Student: The target is a bacterial helix-turn-helix transcriptional regulator, with this sequence: MKGTHLGEFEELVLLTVGILDGEAYGISVMDEIETHAERKVSISTIHATLYRLESKGFIESYNGEPSATRGGRSKRLYRINMDGQRALEKVRMQRERMWELLPKNAF

The starting design is a 68-residue minibinder: GEEEEGEDEEFEELFSRLIALVQYFKENGFSPEEIRAKIRAYAREHVPNEALAEKLLDDVEDIIFLLD

Modelled complex:
Amino acid sequence: MKGTHLGEFEELVLLTVGILDGEAYGISVMDEIETHAERKVSISTIHATLYRLESKGFIESYNGEPSATRGGRSKRLYRINMDGQRALEKVRMQRERMWELLPKNAF
Amino acid sequence: GEEEEGEDEEFEELFSRLIALVQYFKENGFSPEEIRAKIRAYAREHVPNEALAEKLLDDVEDIIFLLD
Repeated sequence: MKGTHLGEFEELVLLTVGILDGEAYGISVMDEIETHAERKVSISTIHATLYRLESKGFIESYNGEPSATRGGRSKRLYRINMDGQRALEKVRMQRERMWELLPKNAF
Repeated sequence: GEEEEGEDEEFEELFSRLIALVQYFKENGFSPEEIRAKIRAYAREHVPNEALAEKLLDDVEDIIFLLD
């Protein structure tokens, strides 16, 4: 349904889940954020954010393929859904509108 | 937005603590299976909310087997 507010860090994680496209899990999200946003974030903060995003209905989790290195266990993967995509678009459009309102010599 | 259930903050704190324990056990030479057993015992003792404990353990298990 809709915990409709998307915090700044939640937006970053949600976008990263979308970028990873079927390969998103805690470590891959953390690594991607370090690479593209130049932010070091603890794995616990990543997992807490994923928990919150799923609770808000913006991502869905599922089990990946079992792996011998995990004793035959699957890892939990995440994917962005339609509501998550709409939430990202809303924030993006909102910010684009605000950038357009800046005076030409604001900076 | 600012309606963080205390549960979200509790999750992050507990998860961070469990990850620190995982690192400690890895540094002391325990196998992933041994670490899993130890982490489950710790959660059983220190996390009375069973639903929260289960989510924590699921997430931590990914780390136990992937941080190698």

How does it sit on the target?

Tutor: The model cannot place this helical binder with any confidence, so there are no starting contacts to describe. Every structure and every change in binding we discuss is computed, not measured. Each candidate is compared with the best design so far, which we call the template.

Student: How does K55->I, in the binder's third helix, change binding?

Tutor: It is predicted to leave binding about as it is. Trading a long, positive side chain for a branched, oily one still gives no reliable placement. The template keeps K55.

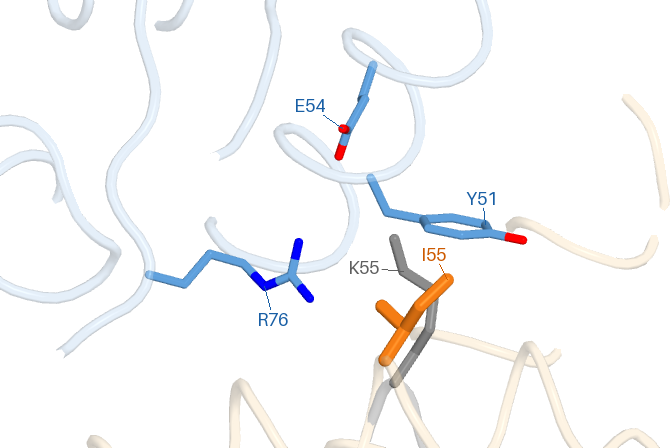
K55->I near target Y51, E54 and R76, with the old side chain in gray, the new one in orange and the target's residues in blue. The close-ups each come from a single predicted structure, whose polar contacts are dashed; a bond that most other predictions lack is treated as absent in the text.

Student: Does F65->L, further along that helix, make a weaker binder?

Tutor: Not weaker; stronger, the model predicts. The binder now settles into a definite pose, with L65 resting against the target's I27 and R70. Perhaps leucine fits where a rigid aromatic ring does not, though there are no earlier contacts to compare. This candidate becomes the template.

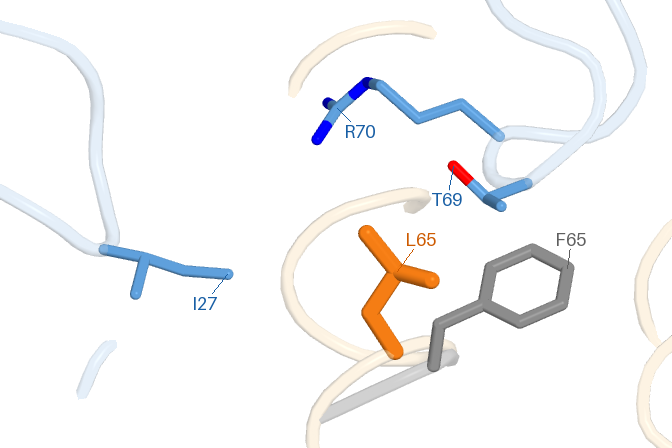
F65->L near target I27, T69 and R70, with the old binder laid onto the new pose.

Student: Would a candidate with L66->Y, next door, outcompete the template?

Tutor: No, it would be expected to lose. L66 nestles against a hydrophobic patch formed by the target's I27, M30 and I43. Tyrosine keeps I27 and M30 but misses I43. Elsewhere, the binder's R40 leaves target R73, and its D58 leaves target N63 and R76. The larger ring may be nudging the binder out of position.

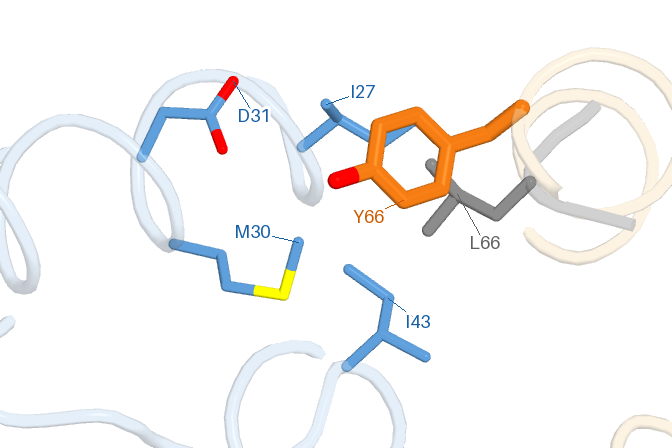
L66->Y beside target I27, M30, D31 and I43.

Student: True or false: L66->M would cost the binder some binding.

Tutor: True, and the predicted loss is large. Leucine's contacts with the target's hydrophobic patch give way to an uncertain pose. Methionine is oily too, so, taken with tyrosine, this suggests that the patch favors leucine's compact, branched shape. L66 stays.

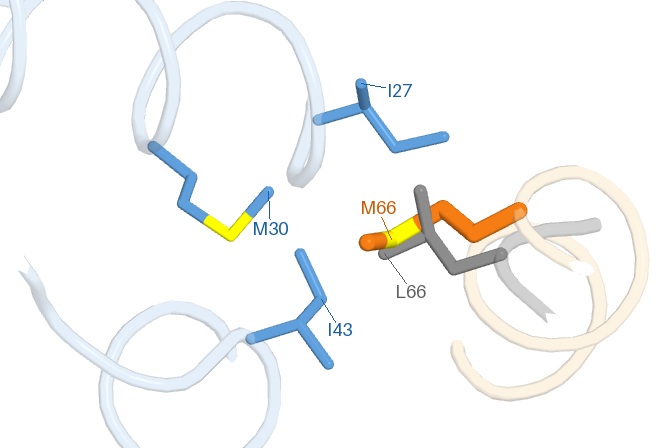
L66->M beside target I27, M30 and I43.

Student: What do D8->V, in the first helix, and K55->G do together?

Tutor: They erode predicted binding. In the template, D8 touches target Y51 and hydrogen-bonds to target S55, while K55 lies along target Y51 and R76 and forms a salt bridge with E54. The candidate has no dependable pose. Neither replacement can make those polar bonds, and glycine tends to loosen helices, but we cannot divide the blame. Both swaps are dropped.

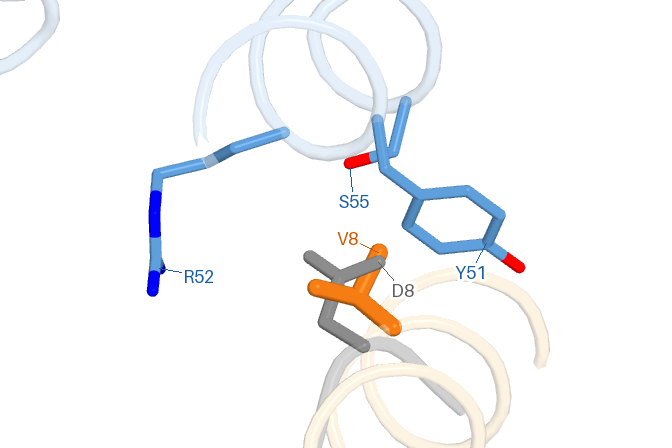
D8->V, one of the paired swaps, near target Y51, R52 and S55.

Student: Can you tell me whether L57->G weakens the binder?

Tutor: Yes, it is predicted to be far weaker. L57, in the third helix, leans on R73 in a target loop, and with glycine the binder has no clear placement. Losing that contact may matter, as may the extra flexibility in the helix. The template keeps its leucine.

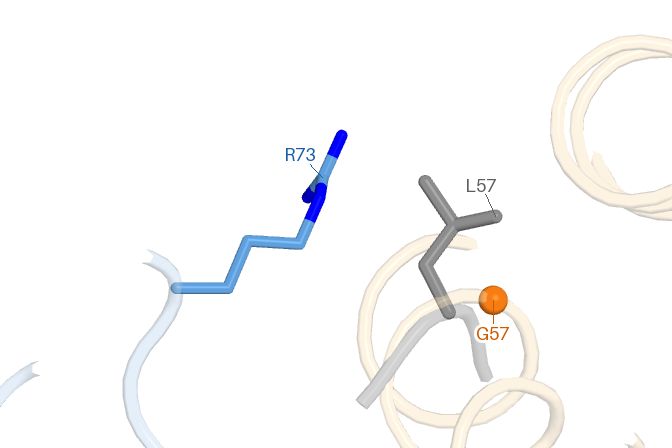
L57->G beside target R73.

Student: Would K55->A on its own beat the template?

Tutor: No, the prediction has it losing badly, with no trustworthy pose. Alanine suits a helix, so the likely problem is the missing lysine, whose carbon chain lies against target Y51 and R76 while its charge pairs with E54. Isoleucine made no difference earlier, but that design had no settled interface to lose. Why the double swap containing glycine suffers less is unclear.

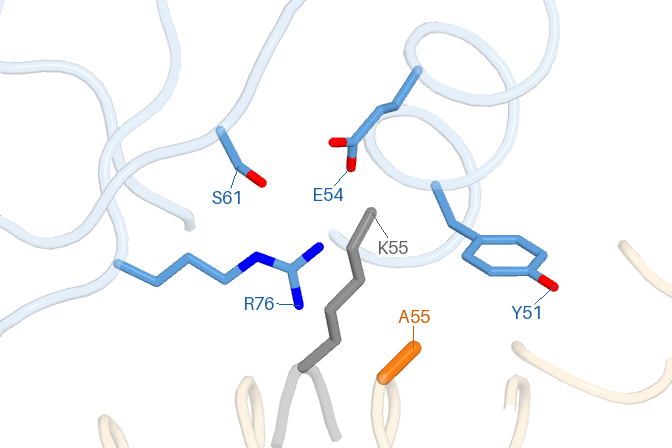
K55->A near target Y51, E54, S61 and R76.

Student: True or false: D59->A, also in the third helix, costs binding.

Tutor: False; it gains predicted binding. D59 touches the target's H47 and hydrogen-bonds to it, whereas alanine keeps only the touch. Meanwhile, the binder's D58 gains a salt bridge with target R70, and its D8 shifts from target Y51 to R52. The binder's R36 and R40 let go of target G71, and R36 comes near the like charge of target R73. A small, neutral side chain may seat the helix better, which could be worth more than the hydrogen bond. This is the new template.

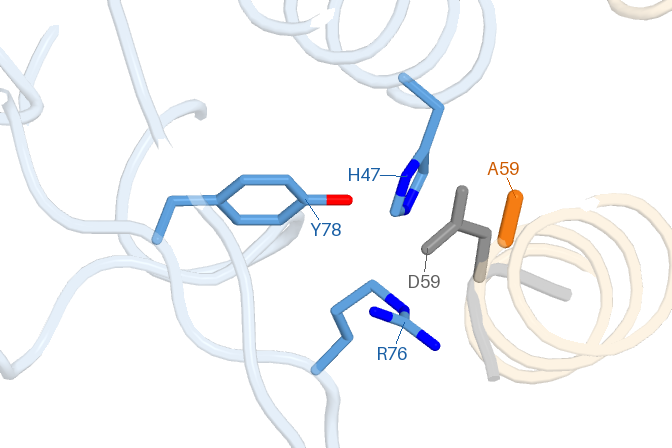
D59->A near target H47, R76 and Y78.

Student: Briefly, what is the effect of D62->V, one turn further on?

Tutor: It sharply erodes computed binding. D62 fits against the target's I27, I43 and H47, hydrogen-bonds to H47 and forms a salt bridge with R70. With valine, the pose becomes uncertain. Despite the oily neighbors, this spot seems to need the carboxylate, so D62 stays.

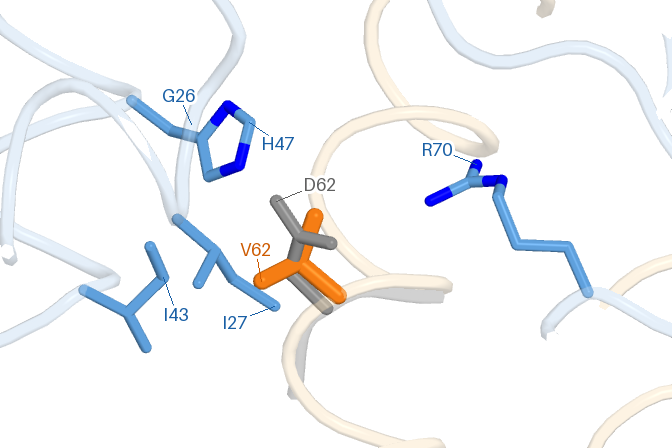
D62->V near target G26, I27, I43, H47 and R70, with the variant laid onto the earlier design's pose.

Student: Do F11->L and D58->Q together make a weaker binder?

Tutor: Yes, a much weaker one by prediction. F11, in the first helix, rests on target A48 and Y51. D58, in the third, pairs with target R70, lies against R76 and hydrogen-bonds to the R76 backbone. The model cannot confidently place the candidate. The smaller hydrophobic surface, the lost charge or both could be responsible, and neither swap is kept.

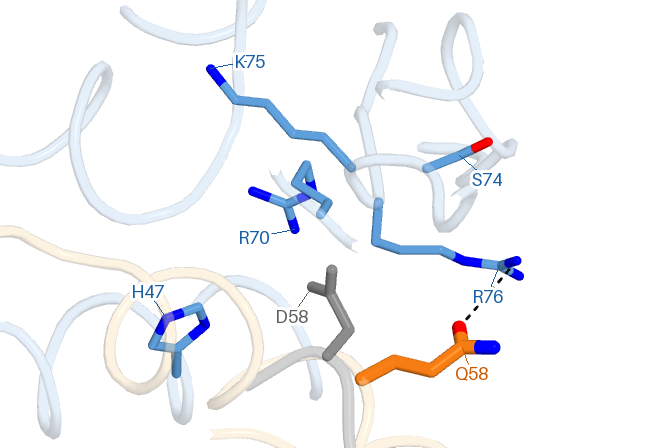
D58->Q, one of the paired swaps, near target H47, R70, S74, K75 and R76.

Student: Would D58->E alone outcompete the template?

Tutor: No, it would be expected to lose by a wide margin. Glutamate still touches target R76 and forms a salt bridge with it, but gives up the backbone hydrogen bond and the pairing with R70. The binder's K55 also comes off R76. Charge alone is not enough here: aspartate's shorter reach probably matters, and glutamine is too long in the same way.

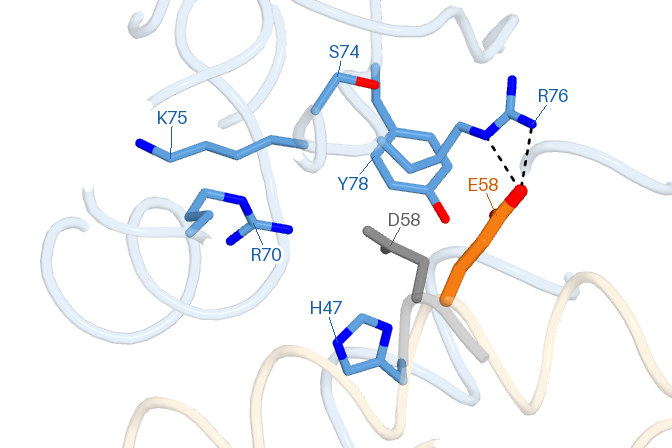
D58->E near target H47, R70, S74, K75, R76 and Y78.

Student: True or false: combining E5->A with E61->D loses binding.

Tutor: False; predicted binding improves. E5, early in the first helix, only grazes target K2, and alanine makes no lasting contact. E61, in the third helix, lies against target R70 and pairs with R73, while aspartate pairs with R70. The binder's I63 also comes to rest on target S44. The shorter acid may suit this arginine-bearing loop, but neither swap can be credited alone. Both enter the template.

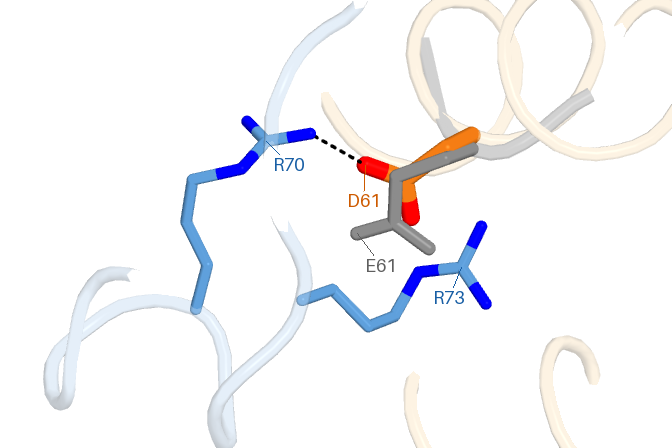
E61->D, one of the paired swaps, beside target R70 and R73.

Student: How does E12->Q, in the first helix, affect binding?

Tutor: It boosts binding in the prediction. E12 forms a salt bridge with target R52, whereas glutamine lies against target A48 and hydrogen-bonds to its backbone. The binder's D8 takes over the salt bridge with R52, giving up its hydrogen bond to target S55. Glutamine's amide can donate a hydrogen bond, which glutamate ordinarily cannot, so the binder plausibly gains an anchor while R52 still has a partner. Q12 is carried forward.

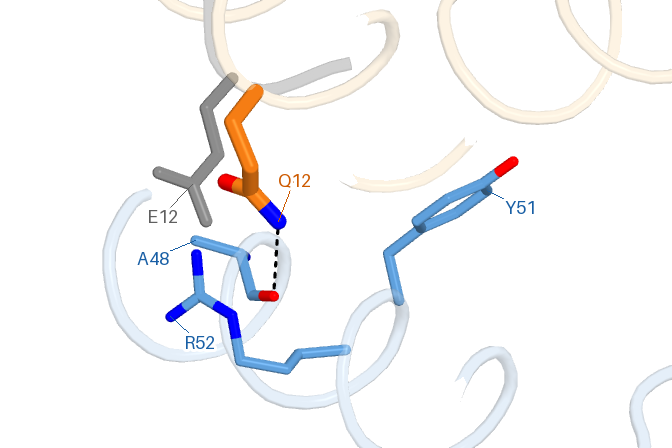
E12->Q near target A48, Y51 and R52.

Student: Does I63->V, in the third helix, weaken the binder?

Tutor: Not weaker, just about equivalent in the model. Isoleucine rests on target S44, while the shorter valine only brushes I43 and S44. That contact seems to contribute little. The template keeps I63.

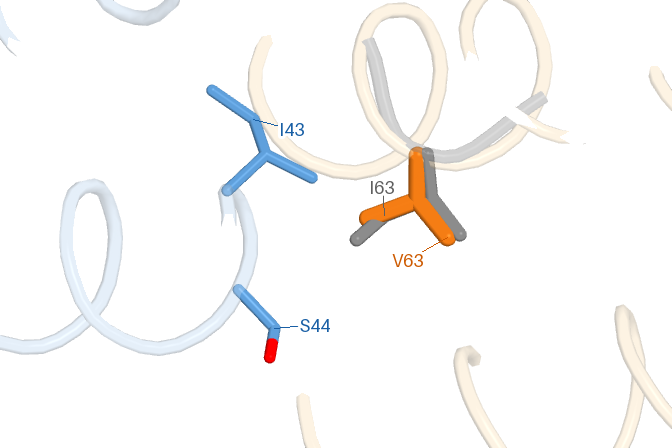
I63->V beside target I43 and S44.

Student: Would E7->A, in the first helix, win against the template?

Tutor: Plausibly not; their predicted binding is evenly matched. E7 only skims target Y51, and alanine has no consistent contact. The binder's I63 also slips off target S44 at no clear cost. Position 7 looks peripheral, and the template is unchanged.

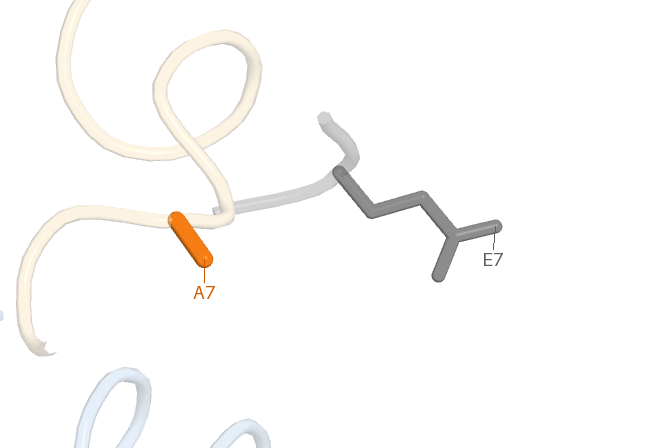
E7->A, with the old binder laid onto the new pose and no target residue close enough to be drawn.

Student: True or false: D62->S would give up some binding.

Tutor: True, a great deal of predicted binding is lost. In this template, D62 sits against target I27, I43 and H47 and hydrogen-bonds to H47. Serine leaves the binder without a convincing pose. Since both a small polar residue and an oily one fall short, aspartate's combination of reach and charge is probably what counts.

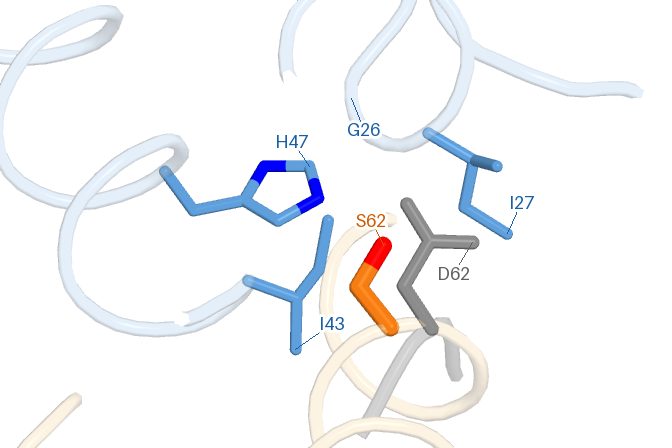
D62->S near target G26, I27, I43 and H47, with the variant laid onto the earlier design's pose.

Student: Which design comes out best overall?

Tutor: The one carrying E5->A, E12->Q, D59->A, E61->D and F65->L. It has a confidently modelled interface and is predicted to bind far better than the start. Its sequence is: GEEEAGEDEEFQELFSRLIALVQYFKENGFSPEEIRAKIRAYAREHVPNEALAEKLLDAVDDIILLLD

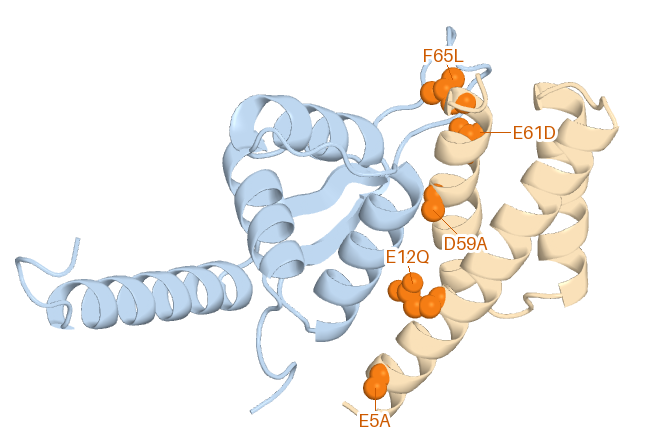
The whole final complex, with the target in pale blue, the binder in pale orange and the side chains that differ from the start as orange spheres.

Student: So what does this target want from a binder?

Tutor: The predictions favor a third helix with closely fitted side chains. Binder L66 covers the target's I27, M30 and I43, with leucine also preferred to phenylalanine at 65. Binder D62 hydrogen-bonds to target H47, and little A59 tucks against the same histidine. Binder D58 holds the backbone of target R76, D61 pairs with target R70 and R73, and K55 reaches across target Y51 to E54.

On the first helix, the predictions favor a neutral amide at 12 for the backbone of target A48, with D8 meeting target R52. Binder F11 and L52 rest on target Y51, and F15 on target S44 and H47, though none is tested alone. Binder positions 7 and 63 tolerate the smaller residues tried.

They argue against lengthening D58, replacing D62, trimming K55, putting glycine at 57, or using tyrosine or methionine at 66. On this surface, the modelled fit depends on a side chain's length and shape as well as its charge or oiliness.